Designing a minibinder against a RecJ OB domain-containing protein

An arginine projects from a loop of the target, a bacterial RecJ OB domain-containing protein, beside a mostly helical patch of leucine, isoleucine and phenylalanine. A 71-residue minibinder lays two helices across this site. Every structure and binding outcome here is a computer prediction, not a measurement.

Target sequence: MTALVDQLIDLFNARSMDLPDGHFTRQTRFVLNGVPFEEMLGRSPGDPLILMLTRGPAGYRFTAKALQHALPDARLQRGDIEESGDAGAALVKGQCWLSGHMRGAGEPVDVVVDVELRFRNGSIERIDATLDPSAADRIQQARLRA

Starting binder: DEEAEEIKELIRKLYFQIEMYEIMIDDLEEIHSKSDDEETRKMIEELRKKIKEDYKSIKELEKILKEKEKQ

Predicted starting complex, target first:
């Protein structure tokens, strides 16, 4: 399972949306600092459109595009990663380095992201990313108004 | 003023939502240009409606904030 992390990093750095077959389901969840993407972006609980666009392969594309919009030169570098659990419920935990410059004024970003991939029956059930909240806020800030 | 800061934070969150919805629309437009399917077009239209509603909410909040600053 650690090889999959290397593949996803390579795809992100290459700006490729050609995900490997069989690892994402339509239900794969994305969580940032403990908050699922659908809770960050929904106007109401359980909005079917938001759920569809924030999970699975669509959720990956959205995550990559959102991050690359905020940091046009975003790159990921693999840190230490460990695999645990059994074949039906593997867990991959570790760190990545996120680097780049903020869109607009170009402030540098260089942060450690703690990642956790939870697998169920060979597919990714959930991806958690945790980073310094002040860095997350800067990356999420709305553009300066014209 | 604590209430004014809460309003400013709500406005920031609405602008963030708008930006994220626009990223979703860009992704869907790439798909739609290749497949021209009705389901994708409907999703784009629904996201545009959400953006319009967010801008309307921002304008209402900005009006409240401006009135509080007149006191």

The binder's first helix sets F16, M20, I23 and M24 against a surface that includes target M40, L41, L53 and F62. Its second helix covers target L49 and brings the acidic E53 and D54 to that arginine, R43. Mutations always refer to the binder, and each round builds on the best design so far.

Round 1. The binder is modified through Y15K, F16W and K52A, and its predicted affinity holds steady. On the first helix, K15 reaches target L144, while W16 keeps the phenylalanine's contacts with target M40 and Q140, adding L41 and a hydrogen bond to the Q140 backbone. Position 52 stays clear of the target. The extra contacts bring no evident benefit, and the starting design is retained.

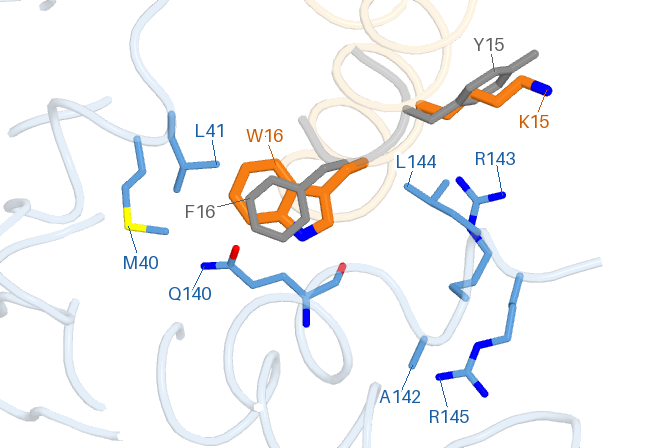
F16W and Y15K near target M40, L41, Q140 and L144, with old side chains gray, new ones orange and target residues blue. The close-ups each come from a single predicted structure, whose polar contacts are dashed; the discussion ignores those that don't recur across predictions.

Round 2. In terms of predicted binding, M43Y with D54W is a long step backward. On the second helix, M43 lay against target L49 and M52, and D54 formed a salt bridge with target R43. The variant cannot be placed reliably, so its contacts are unknown. Crowding by the rings or loss of the charge pair could be responsible.

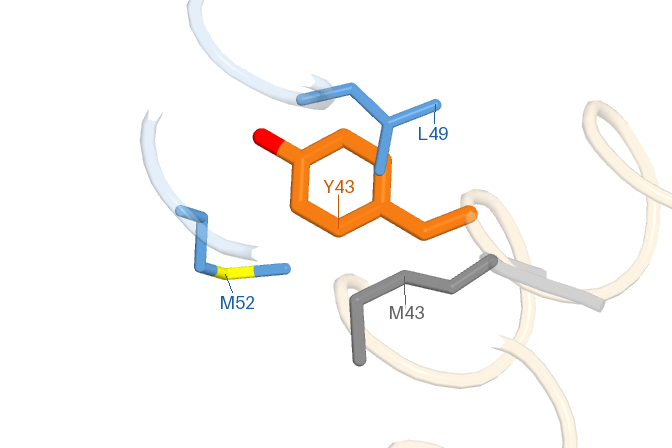
M43Y beside target L49 and M52.

Round 3. Next come M20V and D27F. Predicted verdict: a large loss. Binder M20 reached target L41, F62 and A66, while D27 paired with target R61 and K65. No trustworthy bound structure emerges, but valine is probably short for that hydrophobic surface, and phenylalanine cannot balance positive charges.

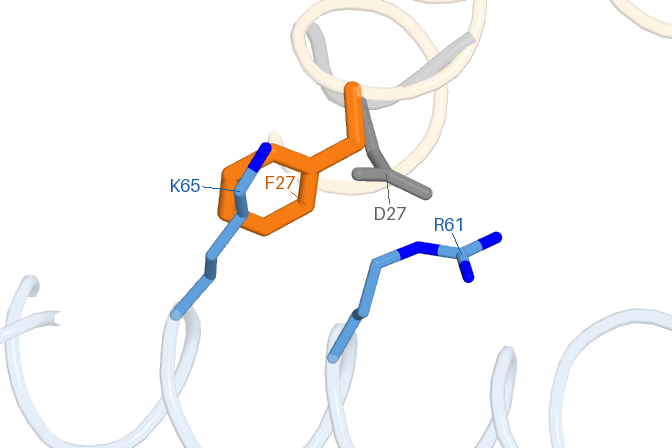
D27F near target R61 and K65, with the variant laid onto the earlier design's pose.

Round 4. Under Q17K, M43R and K50I, computed binding is much worse. Binder Q17 grazed the target from M40 to R43, M43 met target L49 and M52, and K50 formed a salt bridge with target D47. The variant's position is uncertain. Plausibly, lysine near target R43 is repelled and arginine suits the nonpolar neighbors poorly, while isoleucine gives up the salt bridge.

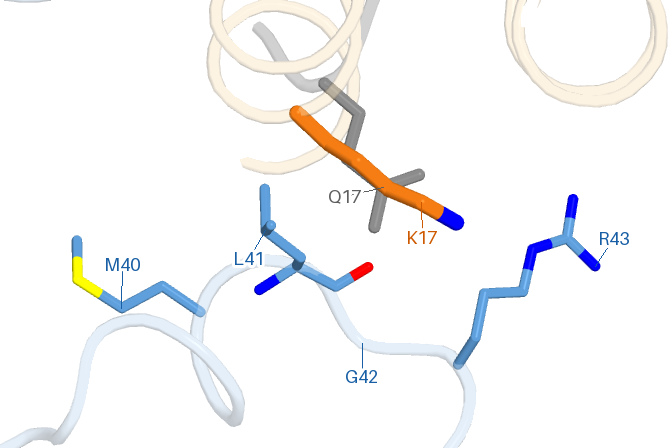
Q17K beside target M40, L41, G42 and R43.

Round 5. Relative to the best design so far, F16L with Q17E and E53Q is predicted to bind about the same. Binder L16 trades target M40 for L144, and E17 touches target L41 and hydrogen-bonds to the G42 backbone. Q53 drops the salt bridge to target R43, while binder Y21 loses its hydrogen bond to the target's L41 backbone. Gains and losses may cancel, and the starting design stays.

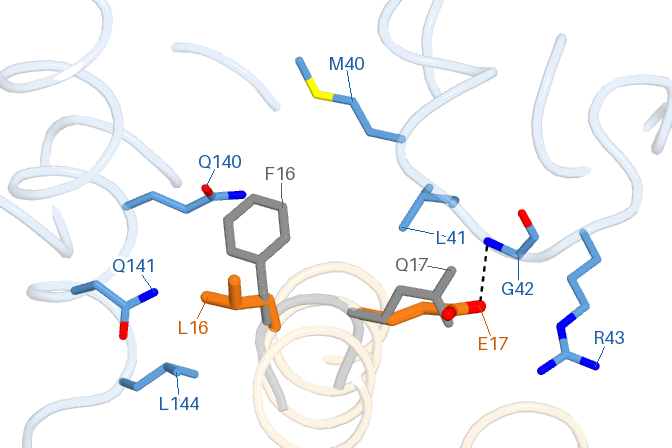
F16L and Q17E near target M40, L41, G42, Q140 and L144.

Round 6. The Y15K, M43Q and K50Y variant is a stronger predicted binder. K15 again reaches target L144, and Q43 preserves the methionine's contacts with target L49 and M52. Y50 replaces the salt bridge to target D47 with a hydrogen bond and adds L49 to its contacts with R43 and I50. Binder Q17 also gains a hydrogen bond to target R43. A ring with a polar tip seems suited to this mixed surface, though its contribution is not isolated. All three mutations carry forward.

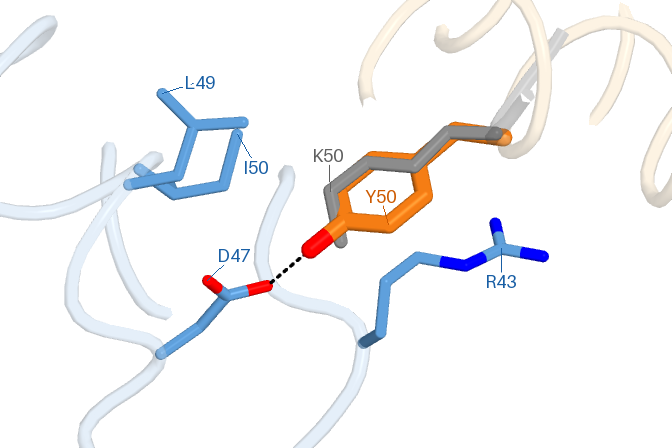
K50Y among target R43, D47, L49 and I50.

Round 7. Y21W and M24P are introduced, and predicted affinity falls sharply. Binder Y21 hydrogen-bonded to the backbone of target L41, and M24 rested on target I50, L53 and F62. No dependable complex results. Tryptophan lacks the tyrosine hydroxyl, and proline, having no backbone amide hydrogen, probably disrupts the first helix in the middle of the interface.

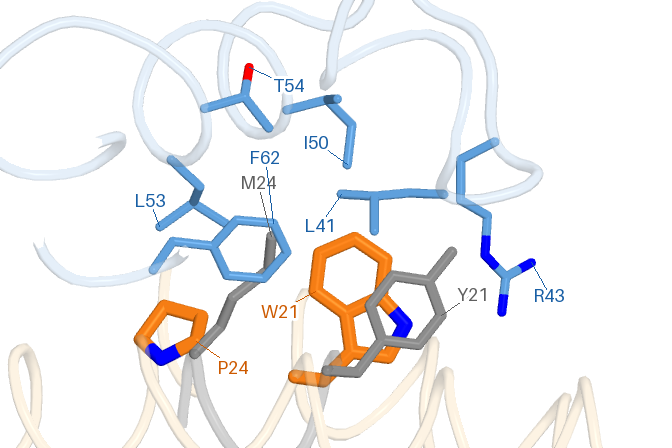
Y21W and M24P near target L41, I50, L53 and F62.

Round 8. For modelled binding, E30F with Y50M is a major setback. Binder E30 paired with target K65, whereas F30 finds no lasting partner. M50 stays against target R43 and I50 and makes a backbone hydrogen bond to R43, but loses L49 and the bond to D47. Both mutations remove a polar interaction, and either could explain the decline.

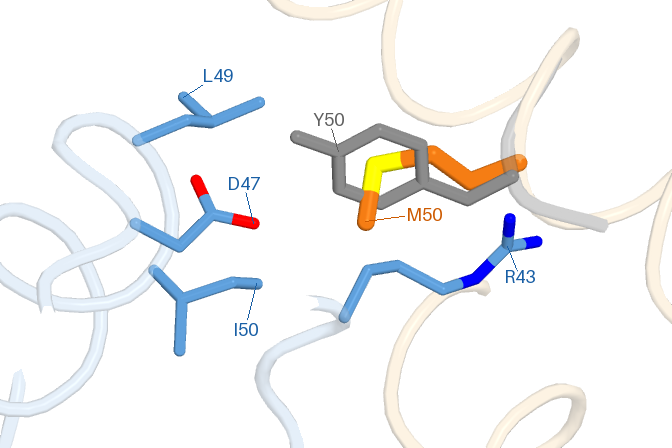
Y50M among target R43, D47, L49 and I50.

Round 9. This round tests R12H, E19M and D54E. Predicted verdict: a loss. Binder H12 extends the arginine's contact with target Q141 to Q140 and L144, and E54 keeps the salt bridge with target R43. M19 lies against target R143 and L144 but gives up the glutamate's hydrogen bond to H69. Removing an acid from this basic neighborhood may cost more than the added contacts return.

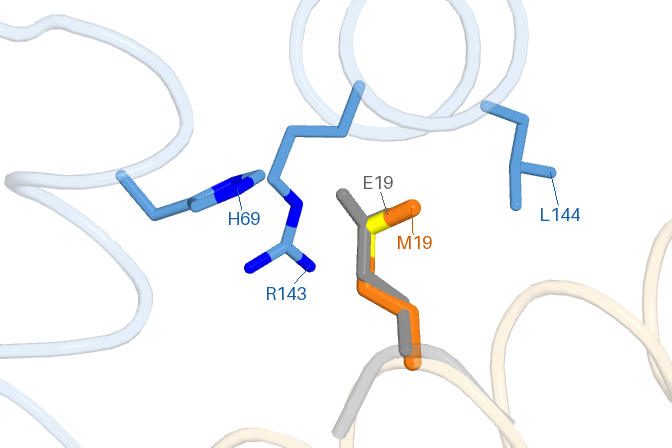
E19M near target H69, R143 and L144.

Round 10. With E19K, L28F and E46L, predicted binding is far worse. Binder K19 loses the hydrogen bond to target H69 and only brushes R143, which carries the same charge. F28 and L46 keep their predecessors' partners, target L53 and L49 respectively, while binder I23 slips off target F62 and H69. The charge reversal is a reasonable suspect, though not tested alone.

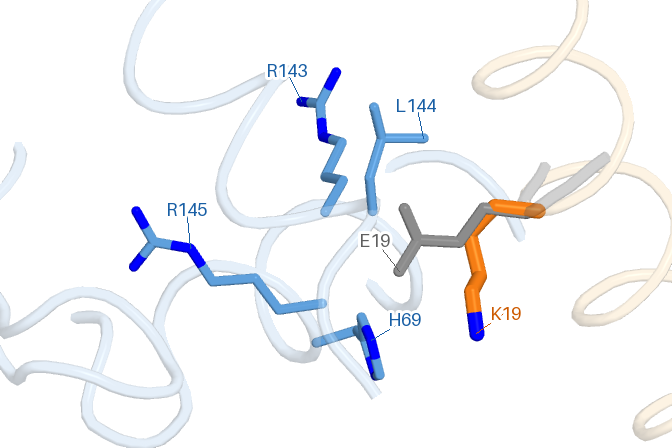
E19K near target H69, R143, L144 and R145.

Round 11. Compared with the best design so far, R12Q with I23Y and E46N is expected to bind much more weakly. Binder Q12 hydrogen-bonds to target Q141, but N46 scarcely reaches target L49. Y23 retains target A66 and H69 while losing the isoleucine's contacts with F62 and K65. The ring may fit poorly where a compact, branched side chain sat.

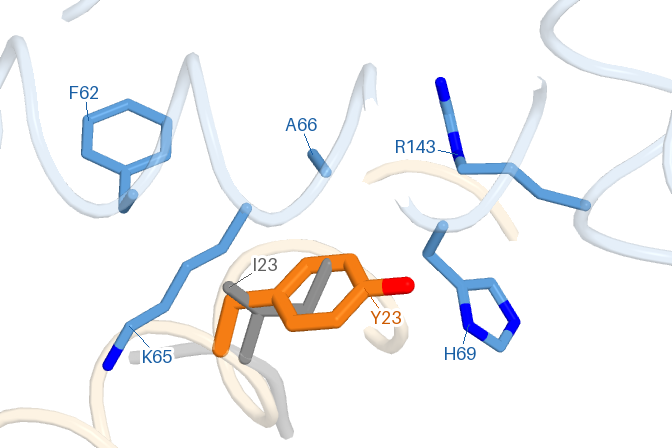
I23Y near target F62, K65, A66 and H69.

Round 12. The Q17F, Q43Y and L47W variant is a far weaker binder in the prediction. Binder Q17 hydrogen-bonded to target R43 and the M40 backbone, while Q43 and L47 flanked target L49. The variant has no credible placement. Phenylalanine cannot make those bonds, and the other rings may crowd the second helix. Tyrosine at position 43 also accompanied a large loss in round 2.

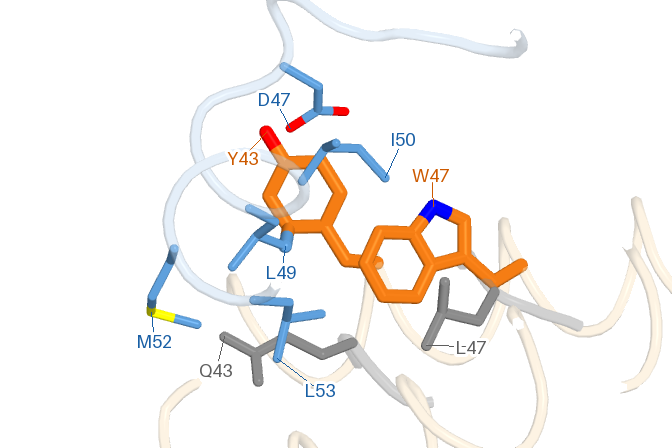
L47W and Q43Y near target L49, M52 and L53.

Round 13. The binder receives E19M, Y21Q and D54S, and its computed affinity drops steeply. Previously, E19 hydrogen-bonded to target H69, Y21 lay on target L41 and I50, and D54 paired with target R43. Where the variant sits is unresolved. Losing both acids and an aromatic ring plausibly weakens several parts of the interface at once.

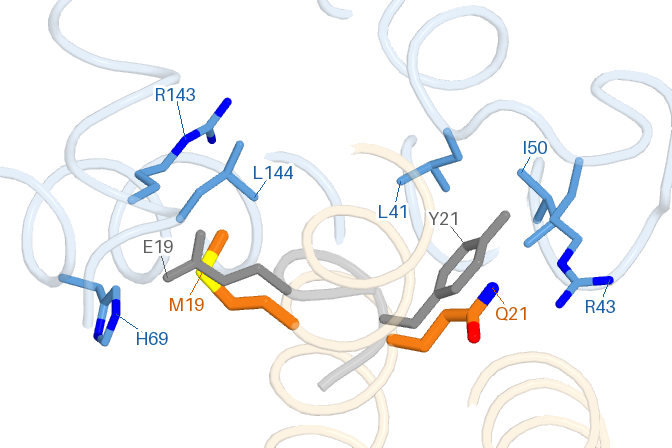
E19M and Y21Q near target L41, I50, H69 and R143.

Round 14. In predicted binding, I23L with D27T and D54N is a step backward. Binder L23 keeps target A66 but leaves F62, K65 and H69. T27 touches target K65 without the salt bridges to it and R61, and N54 swaps the salt bridge with target R43 for a hydrogen bond. These neutral replacements probably complement the basic rim less well than acids do.

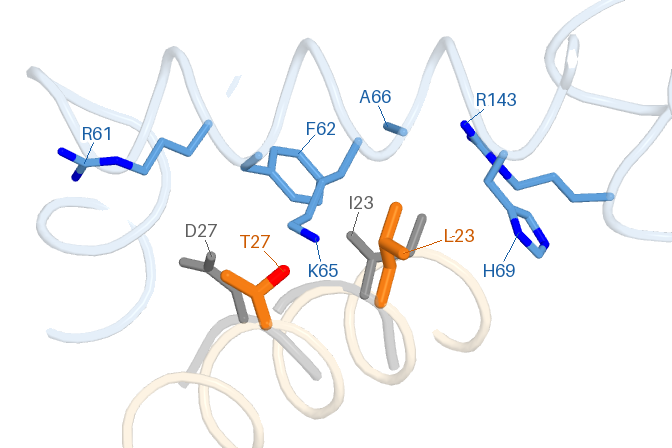
I23L and D27T near target R61, F62, K65 and A66.

Round 15. The mutations are M20I, L28R and Y50W. Predicted verdict: a heavy loss. Binder I20 no longer reaches target A66. R28 still touches target L53 but brings positive charge close to R61. W50 covers much the same surface as tyrosine, without the hydrogen bond to target D47. Repulsion, shorter reach and the missing bond could each contribute.

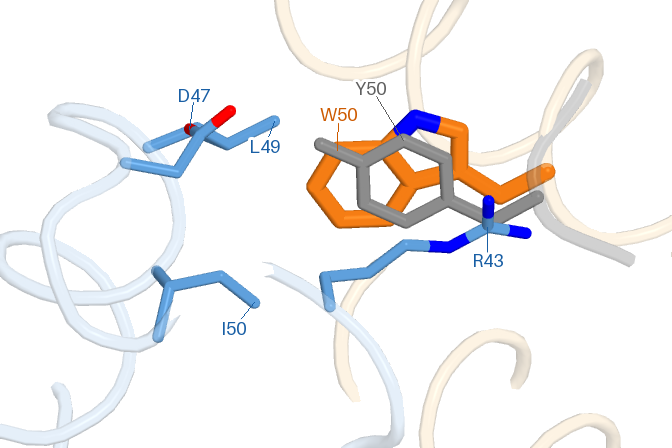
Y50W among target R43, D47, L49 and I50.

Round 16. Under M24F and I31Q, predicted binding is better. Binder F24 keeps the methionine's contacts with target I50, L53 and F62 and adds L41 and T54. Q31 settles against target R61, which isoleucine hardly reached, and binder D27 now leans on R61 too. The ring likely fills the hydrophobic center more fully, while glutamine suits the polar rim. Their shares cannot be separated, and both carry forward.

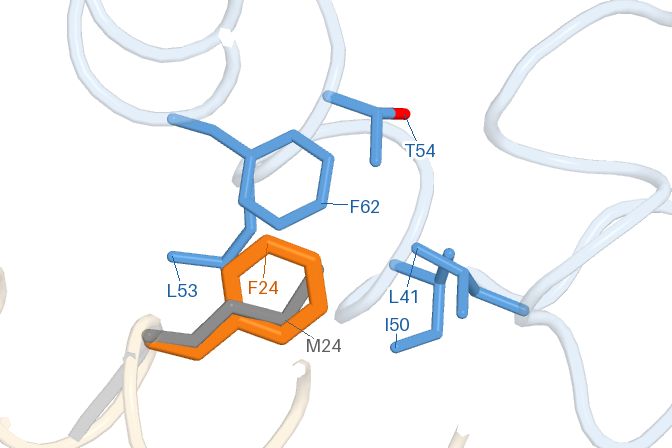
M24F among target L41, I50, L53, T54 and F62.

Round 17. Relative to the best design so far, Q17V with M20W is predicted to bind far worse. Binder V17 touches target L41 but loses the hydrogen bond to the M40 backbone. W20 gains target F37 and M40 and leaves A66, while binder F24 and Q31 lose target I50 and R61, respectively. The bulky ring may displace the helix from its previous seat.

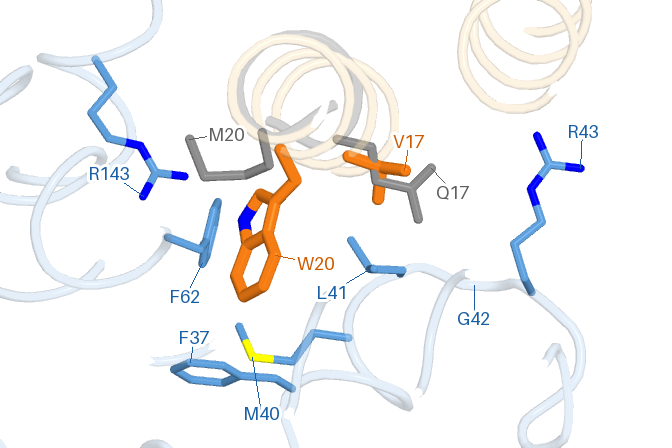
M20W and Q17V near target F37, M40, L41 and F62.

Round 18. The F16W, E19D and E53D variant is a stronger modelled binder. W16 adds target M40 to the phenylalanine's contacts with L41 and Q140. Binder E19 had come to rest against target L144, whereas D19 forms a salt bridge with R143. D53 gives up its salt bridge to target R43, which binder D54 still engages. F16W was part of a neutral result in round 1, so the new charge pair is an attractive but unproven explanation. All three mutations are kept.

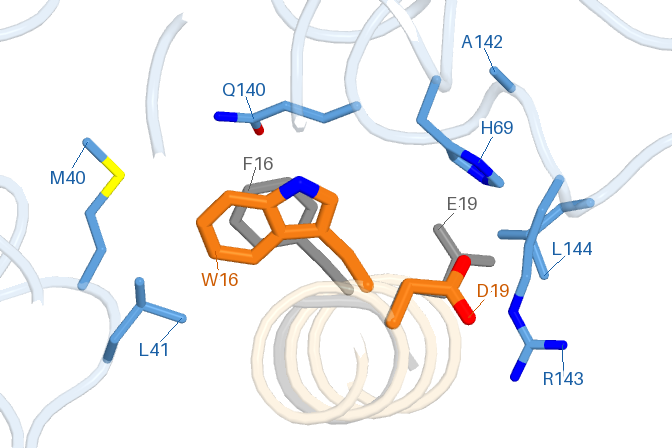
F16W and E19D near target M40, L41, Q140 and R143.

The round 18 design is the best overall, combining Y15K, F16W, E19D, M24F, I31Q, M43Q, K50Y and E53D. Its interface is confidently modelled, and it is predicted to bind far better than the starting design.

Final binder: DEEAEEIKELIRKLKWQIDMYEIFIDDLEEQHSKSDDEETRKQIEELRKYIKDDYKSIKELEKILKEKEKQ

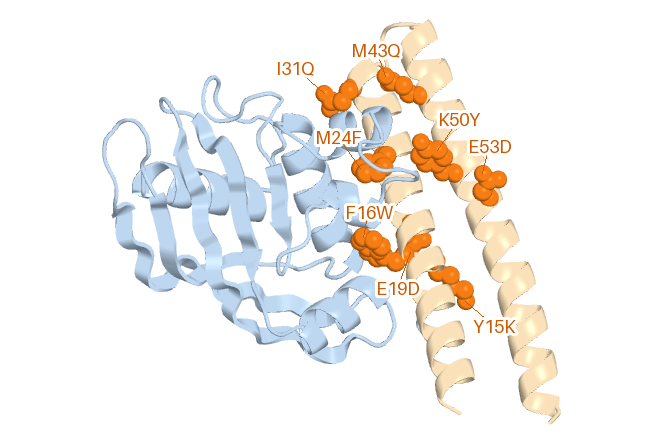
The final complex, with the target pale blue, the binder pale orange and side chains that differ from the start as orange spheres.

What does this target want? Because mutations came in groups, the preferences are inferences. The predictions favor a closely fitted hydrophobic center on the binder's first helix: flexible M20 and aromatic F24 against target L41 and F62, with branched I23 over target A66. Beside them, W16 covers target M40 and Q140, while Q17 and Y21 hydrogen-bond to the target backbone. On the second helix, moderately sized Q43 and L47 flank target L49, and Y50 offers a ring to target I50 and a hydroxyl to D47.

Around that center, the predictions favor acids facing the target's basic residues: binder D19 at R143, D27 at R61 and K65, E30 at K65, and D54 at R43. The corresponding salt bridge from binder position 53 appears dispensable. They disfavor neutralizing the other acids, placing positive charges at binder positions 17, 19 or 28, putting proline in the first helix, and forcing large rings into positions 20, 23, 43 or 47.